Biochemist: What surface does this antibody Fv cover on the bacterial sulfur reduction protein DsrE?

The target is: MKLGIILQSNNPEHIWNALRLAITSLKAEHFVTIFLMNEGVEVDTIDDTEDFDISKKLEKYKQLDGKIFACGTCLKVRGKAKVESCPTSSMEELLKMIEESDKVLVFS

The starting binder is: VH: EVQLVQSGAEVKKPGESLKISCKGSGYTFTEYLIGWVRQMPGKGLEWMGMIFPYKSVTRYSEKFKVQVTISADKSISTAYLQWSSLKASDTAMYYCARPDDDTPEYKSYWGQGTLVTVSS VL: DIVMTQTPLSLSVTPGQPASISCRSSQSLTSDKGYAFLHWYLQKPGQSPQLLIYEGSNRASGVPDRFSGSGSGTDFTLKISRVEAEDVGVYYCMQEDKIRYTFGQGTKVEIK

Computed backbone of the complex, before any changes:
Amino acid sequence: MKLGIILQSNNPEHIWNALRLAITSLKAEHFVTIFLMNEGVEVDTIDDTEDFDISKKLEKYKQLDGKIFACGTCLKVRGKAKVESCPTSSMEELLKMIEESDKVLVFS
Amino acid sequence: EVQLVQSGAEVKKPGESLKISCKGSGYTFTEYLIGWVRQMPGKGLEWMGMIFPYKSVTRYSEKFKVQVTISADKSISTAYLQWSSLKASDTAMYYCARPDDDTPEYKSYWGQGTLVTVSS
Amino acid sequence: DIVMTQTPLSLSVTPGQPASISCRSSQSLTSDKGYAFLHWYLQKPGQSPQLLIYEGSNRASGVPDRFSGSGSGTDFTLKISRVEAEDVGVYYCMQEDKIRYTFGQGTKVEIK
């Protein structure tokens, strides 16, 4: 199936579990797209801890050819130029993800 | 504690079928892949393939894709490696392994091995 | 297909001396942020393989600090600062790429 994930949180545990689900879904041969918005565009700024290896999980997700996009407007209002190694995108791309996905989950 | 316990040694003749097992305990079996590794006598380790038991998703290395079948029975937490017709060249030690990249510290759990001997 | 090449294939070491094992891949195993998808295993005589180094440079739990891993891109190195009798066995590098695993040929380490 095609799974869409909207990640809106900068809470380490929320991000970590969203990435764990995304990685597990790729391992099960599903298609996954993550769209970062709101605080979620900060995902690349969160340091790893003993409990939450967010940057490592993000790199694993990308290595498995997981798709990930960042809301351009959300970056602009935060004064952030980009999410590292993540294409900047738009609400039109989010709508396309929603239309093409079999299921859409929101982590907030 | 995580354990992988494999079935016992096998002595077989060419042309016979065989199914060896790997039982996982100490964790939720369906959450992790189980891989199979061959080691021919005096040779190195060869990754054969894996199964993700949740949906029985299998991936095979090209060398082994048509030679073996990997399966699992979730109700008894057991993965299997199966031949329909053994050859003498299948004589080897076979390991099951559970790599674990879900926690910050990467881990790797291995079974004790199953020696398969195929001789005329 | 990613090819993993280990050198040397055999190494004979005087006890207490250092040892160095090289592993080269046909493609980069390092992510954009420098995480390595490369691991090192030791198979002692008559035993199952055991993890020594994960993700290029991290020692697995219980592994002595005389073992170290380094490298990036296509070139990785395992070093033993002082080889002990218990270090005898075959050392393997292993890569993971899209859940497709490949071992190097192995490096047999012996005591002179």

Structural biologist: It covers two helical stretches and neighbouring loops, rich in charged side chains. The structures and binding changes are all computed, and none is measured. Numbering runs sequentially along each chain, without an antibody scheme.

Biochemist: Heavy-chain P104 rests against target E50, D51 and D53, with a backbone hydrogen bond to K56. Light-chain E96 forms a salt bridge with target K60 and a backbone hydrogen bond to Q63. Is P104→A with E96→A a gain or a loss?

Structural biologist: A predicted loss. No reliable pose emerges. Removing the salt bridge or the proline's rigidity could be responsible.

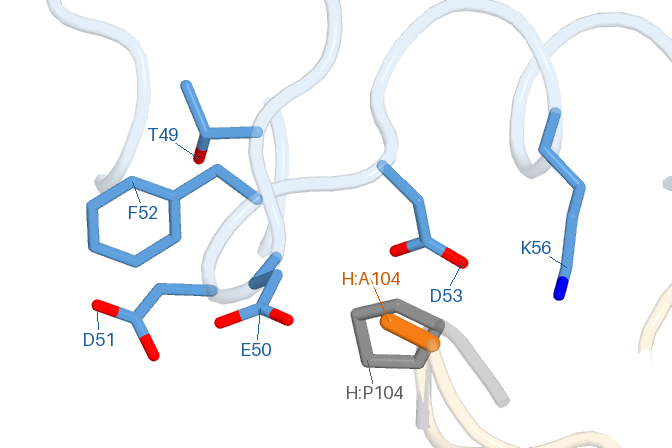
Heavy-chain P104→A near target E50, D51, D53 and K56, with the old side chain gray, the new orange and target residues blue. These views use one predicted model apiece and draw its polar contacts as dashes; a bond that most other predictions lack is treated as absent in the text.

Biochemist: Heavy-chain D102 has a salt bridge to target R20 and a backbone hydrogen bond to K57. Is binding better with D102→T?

Structural biologist: No, it is predicted to be about the same. Threonine keeps the backbone bond and loses the bridge, suggesting that this charge pair adds little.

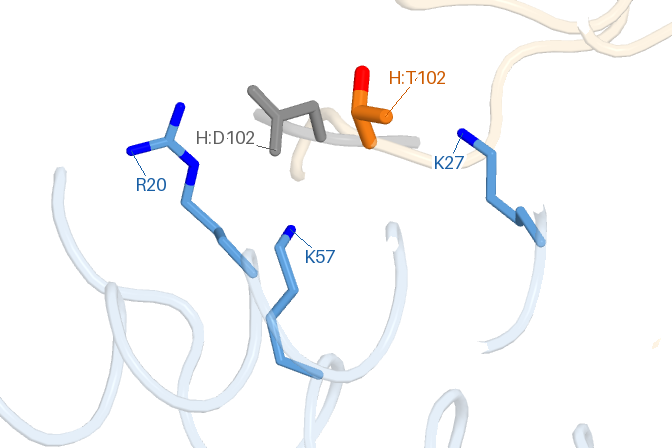
Heavy-chain D102→T with target R20, K27 and K57.

Biochemist: Heavy-chain T58 only grazes target E29. If the binder carries T58→N, does binding get stronger?

Structural biologist: No, modelled binding stays level. Asparagine is equally peripheral, which probably explains it, although some packing disappears elsewhere.

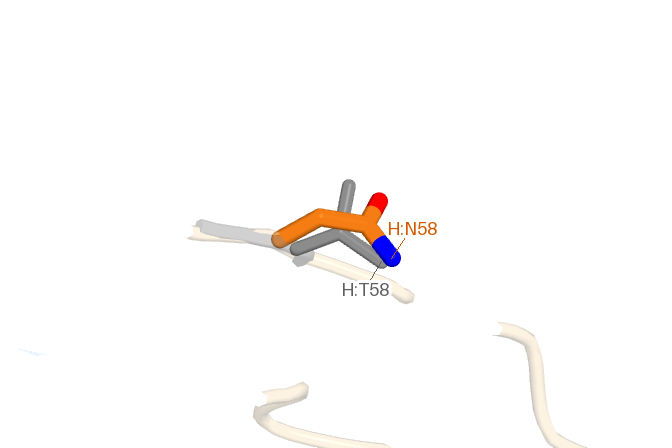
Heavy-chain T58→N, with no target residue close enough to draw.

Biochemist: Light-chain S31 touches and hydrogen-bonds to target E59. I wonder whether S31→K makes a weaker binder.

Structural biologist: Not weaker, just equivalent in the prediction. Lysine hardly reaches E59, and heavy-chain D101 loses its salt bridges. New bridges may compensate, joining heavy-chain D102 to target K57 and light-chain D32 to target K62.

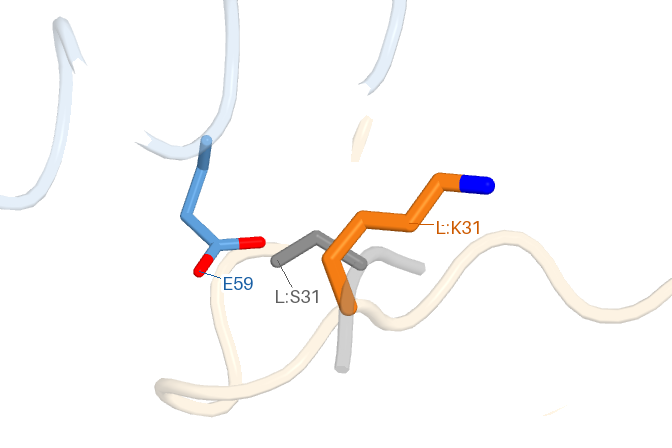
Light-chain S31→K with target E59.

Biochemist: Back at heavy-chain D102, the partner of target R20 and K57, does D102→Y retain less affinity than the parent, our best design so far?

Structural biologist: No, computed affinity is about the same. Tyrosine keeps the backbone bond and trades the R20 bridge for packing against target I23 and K60. Gains and losses here and nearby seem to cancel.

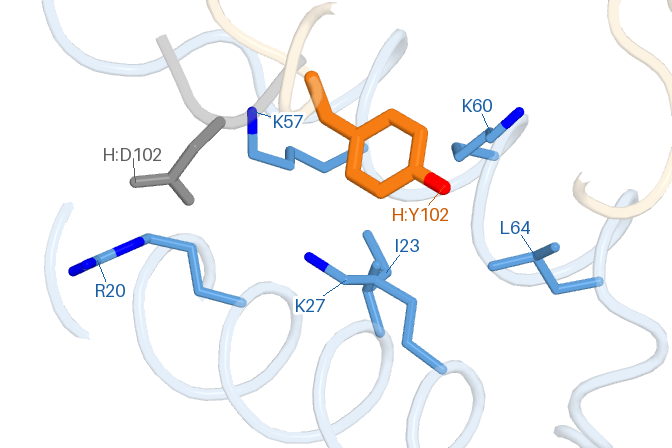
Heavy-chain D102→Y with target R20, I23, K57 and K60.

Biochemist: Heavy-chain D101 bridges to target K27 and K60, with a backbone bond to K57. Light-chain I99 lies against target K27 and L64. Is D101→I with I99→L a gain or a loss?

Structural biologist: Seemingly a loss, by the prediction. The pose is uncertain, but removing an acid from between two lysines plausibly costs more than reshaping a hydrophobic side chain.

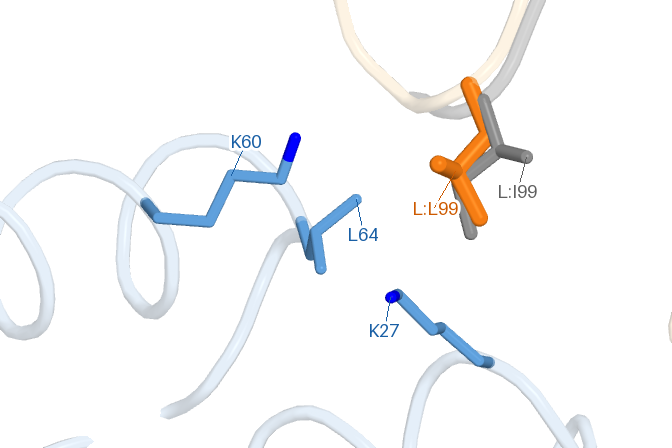
Light-chain I99→L with target K27, K60 and L64.

Biochemist: Heavy-chain R59 skims target L26, K27 and E29. Light-chain K33 contacts target E59 and pairs with E84. Does the design bind better with R59→I and K33→R?

Structural biologist: No, it is expected to bind worse. Without a dependable pose, contacts cannot explain why, and neither substitution can be singled out.

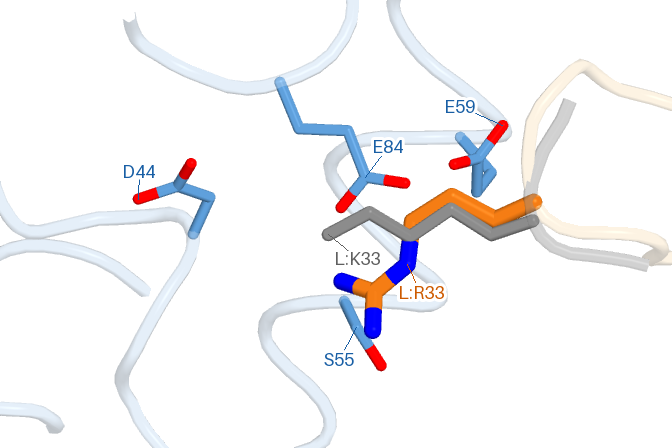
Light-chain K33→R with target E59 and E84.

Biochemist: Near light-chain K33 and its target partners E59 and E84, light-chain Y35 hydrogen-bonds to target D48 and S55 and covers S55, K56 and E59. Would K33→N with Y35→D strengthen binding?

Structural biologist: No, predicted binding weakens instead. The new contacts are unresolved, but the pair removes a ring and makes the loop more negative beside target acids, which may repel it.

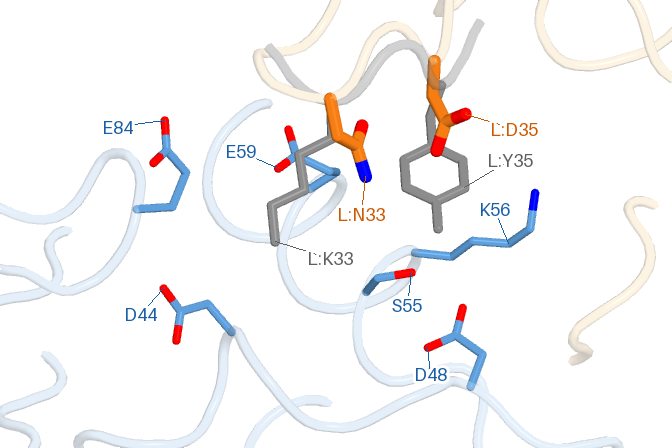
Light-chain K33→N and Y35→D with target D48, S55, E59 and E84.

Biochemist: Heavy-chain D102 pairs with target R20, while heavy-chain Y106 brushes target K56. Do D102→R and Y106→E make a weaker binder?

Structural biologist: Yes, weaker as modelled, so the starting design remains the parent. Its variant has no trustworthy pose, though the new arginine might repel target R20.

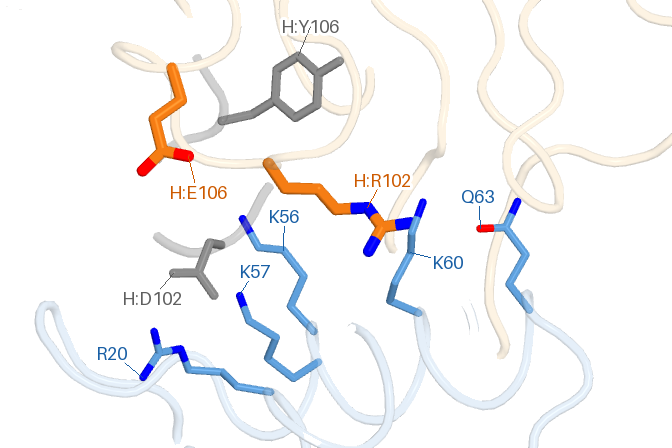
Heavy-chain D102→R and Y106→E, laid onto the parent's pose, with target R20, K56 and K57.

Biochemist: Light-chain F37 touches target Q63, and light-chain I99 touches target K27 and L64. Does F37→W with I99→L retain less affinity than the parent?

Structural biologist: No, it is predicted to hold more, and becomes the parent. Tryptophan spans target E59, K60 and Q63, while leucine keeps isoleucine's partners. The broader ring probably helps by covering the hydrocarbon stems of those side chains, but neither substitution is tested alone.

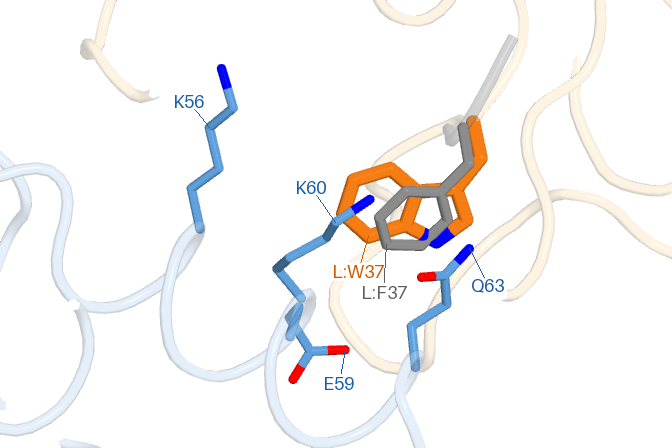
Light-chain F37→W with target E59, K60 and Q63.

Biochemist: Heavy-chain F52 sits on target T24, K27 and A28, and light-chain E96 engages target K60 and Q63. Is F52→W with E96→Y a gain or a loss?

Structural biologist: A large predicted loss, with no convincing pose. Tyrosine cannot keep the K60 salt bridge, and two bulkier residues may crowd the interface.

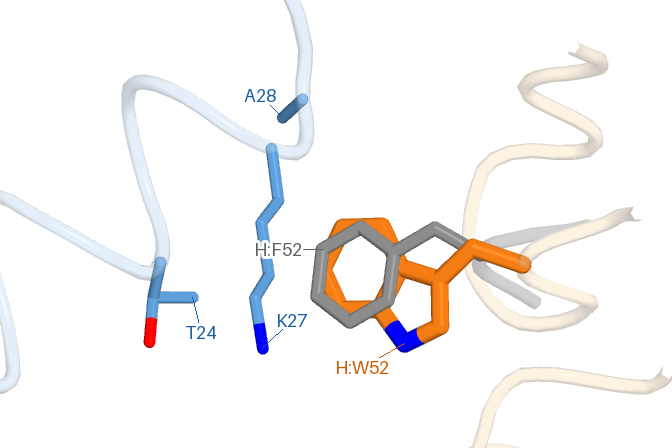
Heavy-chain F52→W with target T24, K27 and A28.

Biochemist: Light-chain Y35 still bonds to target D48 and covers S55, K56 and E59. Light-chain K98 bridges to target D65. Is binding better with Y35→Q and K98→Y?

Structural biologist: No, computed binding is worse. Glutamine keeps only target K56, while the new tyrosine lies along target Q63, L64 and D65 without a salt bridge. That added packing apparently fails to repay the losses.

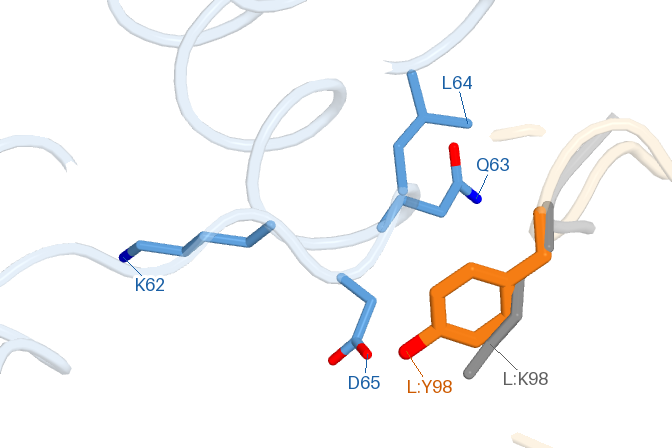
Light-chain K98→Y with target Q63, L64 and D65.

Biochemist: Heavy-chain K55 scarcely reaches target A28 and H30. If the binder carries K55→N, does binding get stronger?

Structural biologist: Yes, it is predicted to strengthen, making this the parent. Asparagine settles against target A28 and hydrogen-bonds to its backbone, and heavy-chain R59 gains a salt bridge to target E29. A short amide seems to suit this helix end better than a long, flexible lysine.

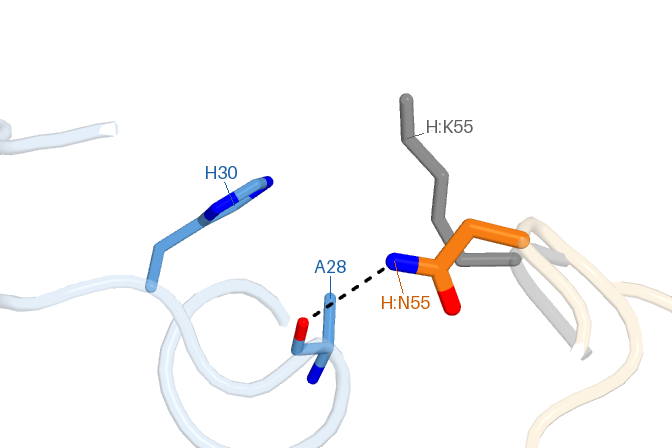
Heavy-chain K55→N with target A28 and H30.

Biochemist: Heavy-chain P104 now touches target D53 and keeps its backbone bond to K56. Light-chain D97 hydrogen-bonds to target Q63. Do P104→K and D97→N make a weaker binder?

Structural biologist: Stronger, in fact, as modelled, and both carry forward. Lysine still touches D53 without the K56 bond. Asparagine only grazes Q63, but light-chain K98 gains a backbone bond to it. Extra positive charge near the target's acidic loop may help, though the contacts do not clearly explain the gain.

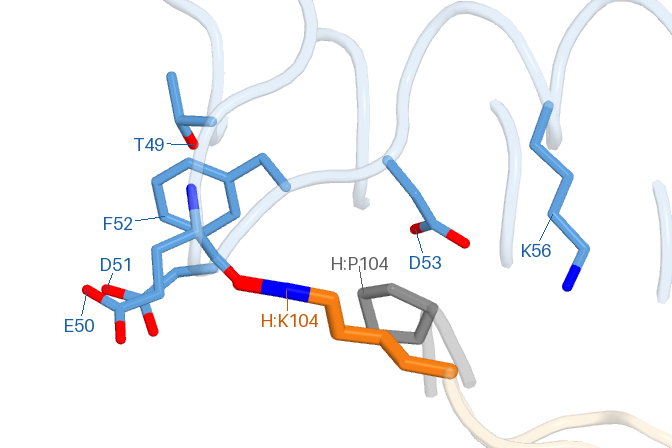
Heavy-chain P104→K with target E50, D51, D53 and K56.

Biochemist: Heavy-chain N55 holds target A28, and light-chain Y35 covers target S55, K56 and E59. Does N55→M with Y35→D retain less affinity than the parent?

Structural biologist: Yes, far less is predicted, and the pose is unsettled. Methionine cannot replace the amide's hydrogen bond, and aspartate again puts an acid near target E59, so both may contribute.

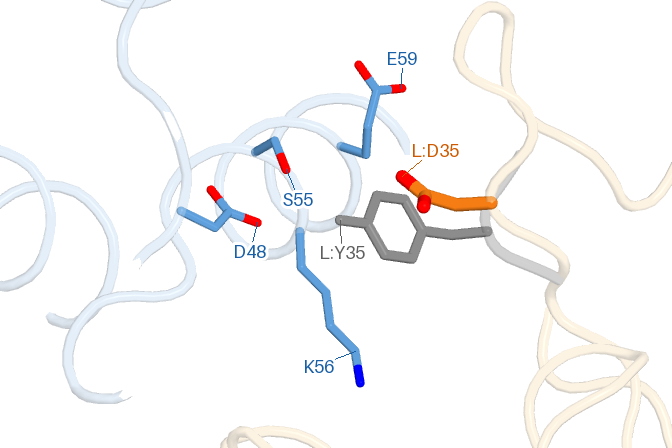
Light-chain Y35→D with target D48, S55, K56 and E59.

Biochemist: Heavy-chain F52 rests on target T24, K27 and A28, beside the bond from heavy-chain N55 to A28. Is F52→W with N55→F a gain or a loss?

Structural biologist: A large computed loss. Tryptophan keeps the same partners and phenylalanine touches A28, but the hydrogen bond disappears, as does heavy-chain R59's packing against target E29. The missing bond, the added bulk or both could be responsible.

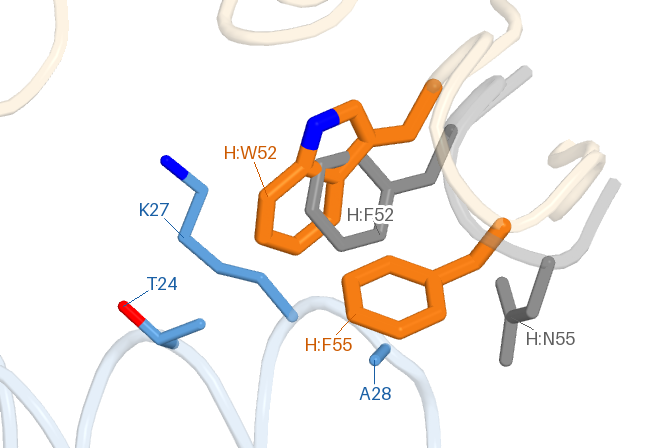
Heavy-chain F52→W and N55→F with target T24, K27 and A28.

Biochemist: Which design comes out best overall?

Structural biologist: The one carrying heavy-chain K55→N and P104→K with light-chain F37→W, D97→N and I99→L. It is predicted to bind far better than the start, with moderate confidence in its interface.

Its sequence is: VH: EVQLVQSGAEVKKPGESLKISCKGSGYTFTEYLIGWVRQMPGKGLEWMGMIFPYNSVTRYSEKFKVQVTISADKSISTAYLQWSSLKASDTAMYYCARPDDDTKEYKSYWGQGTLVTVSS VL: DIVMTQTPLSLSVTPGQPASISCRSSQSLTSDKGYAWLHWYLQKPGQSPQLLIYEGSNRASGVPDRFSGSGSGTDFTLKISRVEAEDVGVYYCMQENKLRYTFGQGTKVEIK

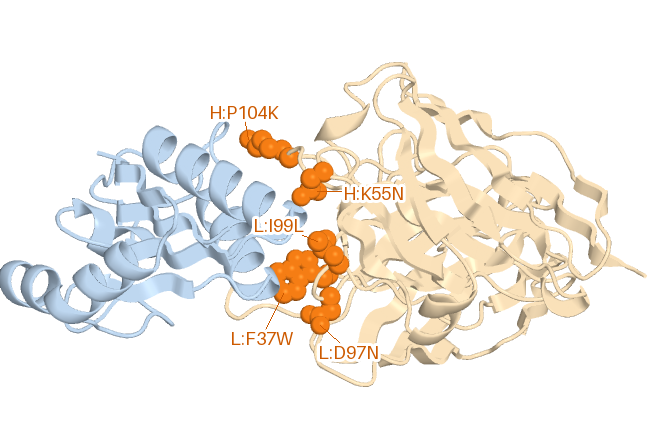
The final complex, with the target pale blue, the binder pale orange and side chains that differ from the start as orange spheres.

Biochemist: So what does this target want from a binder?

Structural biologist: Around target K27 to E29, the predictions favor phenylalanine at heavy-chain 52, a short hydrogen-bonding amide at heavy-chain 55 and arginine at heavy-chain 59. The amide is the only gain isolated by a single substitution.

Along target S55 to D65, they favor aromatic cover from light-chain Y35 and W37, hydrophobic packing from light-chain L99, and complementary charges, with light-chain E55, E96 and K98 facing target K56, K60 and D65, respectively. Heavy-chain K104 and light-chain N97 are favored as a pair, while heavy-chain 102 tolerates threonine or tyrosine.

They disfavor designs that enlarge heavy-chain F52, make heavy-chain 55 hydrophobic, strip the ring from light-chain 35, or remove the acids at light-chain 96 or heavy-chain 101. Each of those warnings comes from paired substitutions, so the individual costs remain uncertain.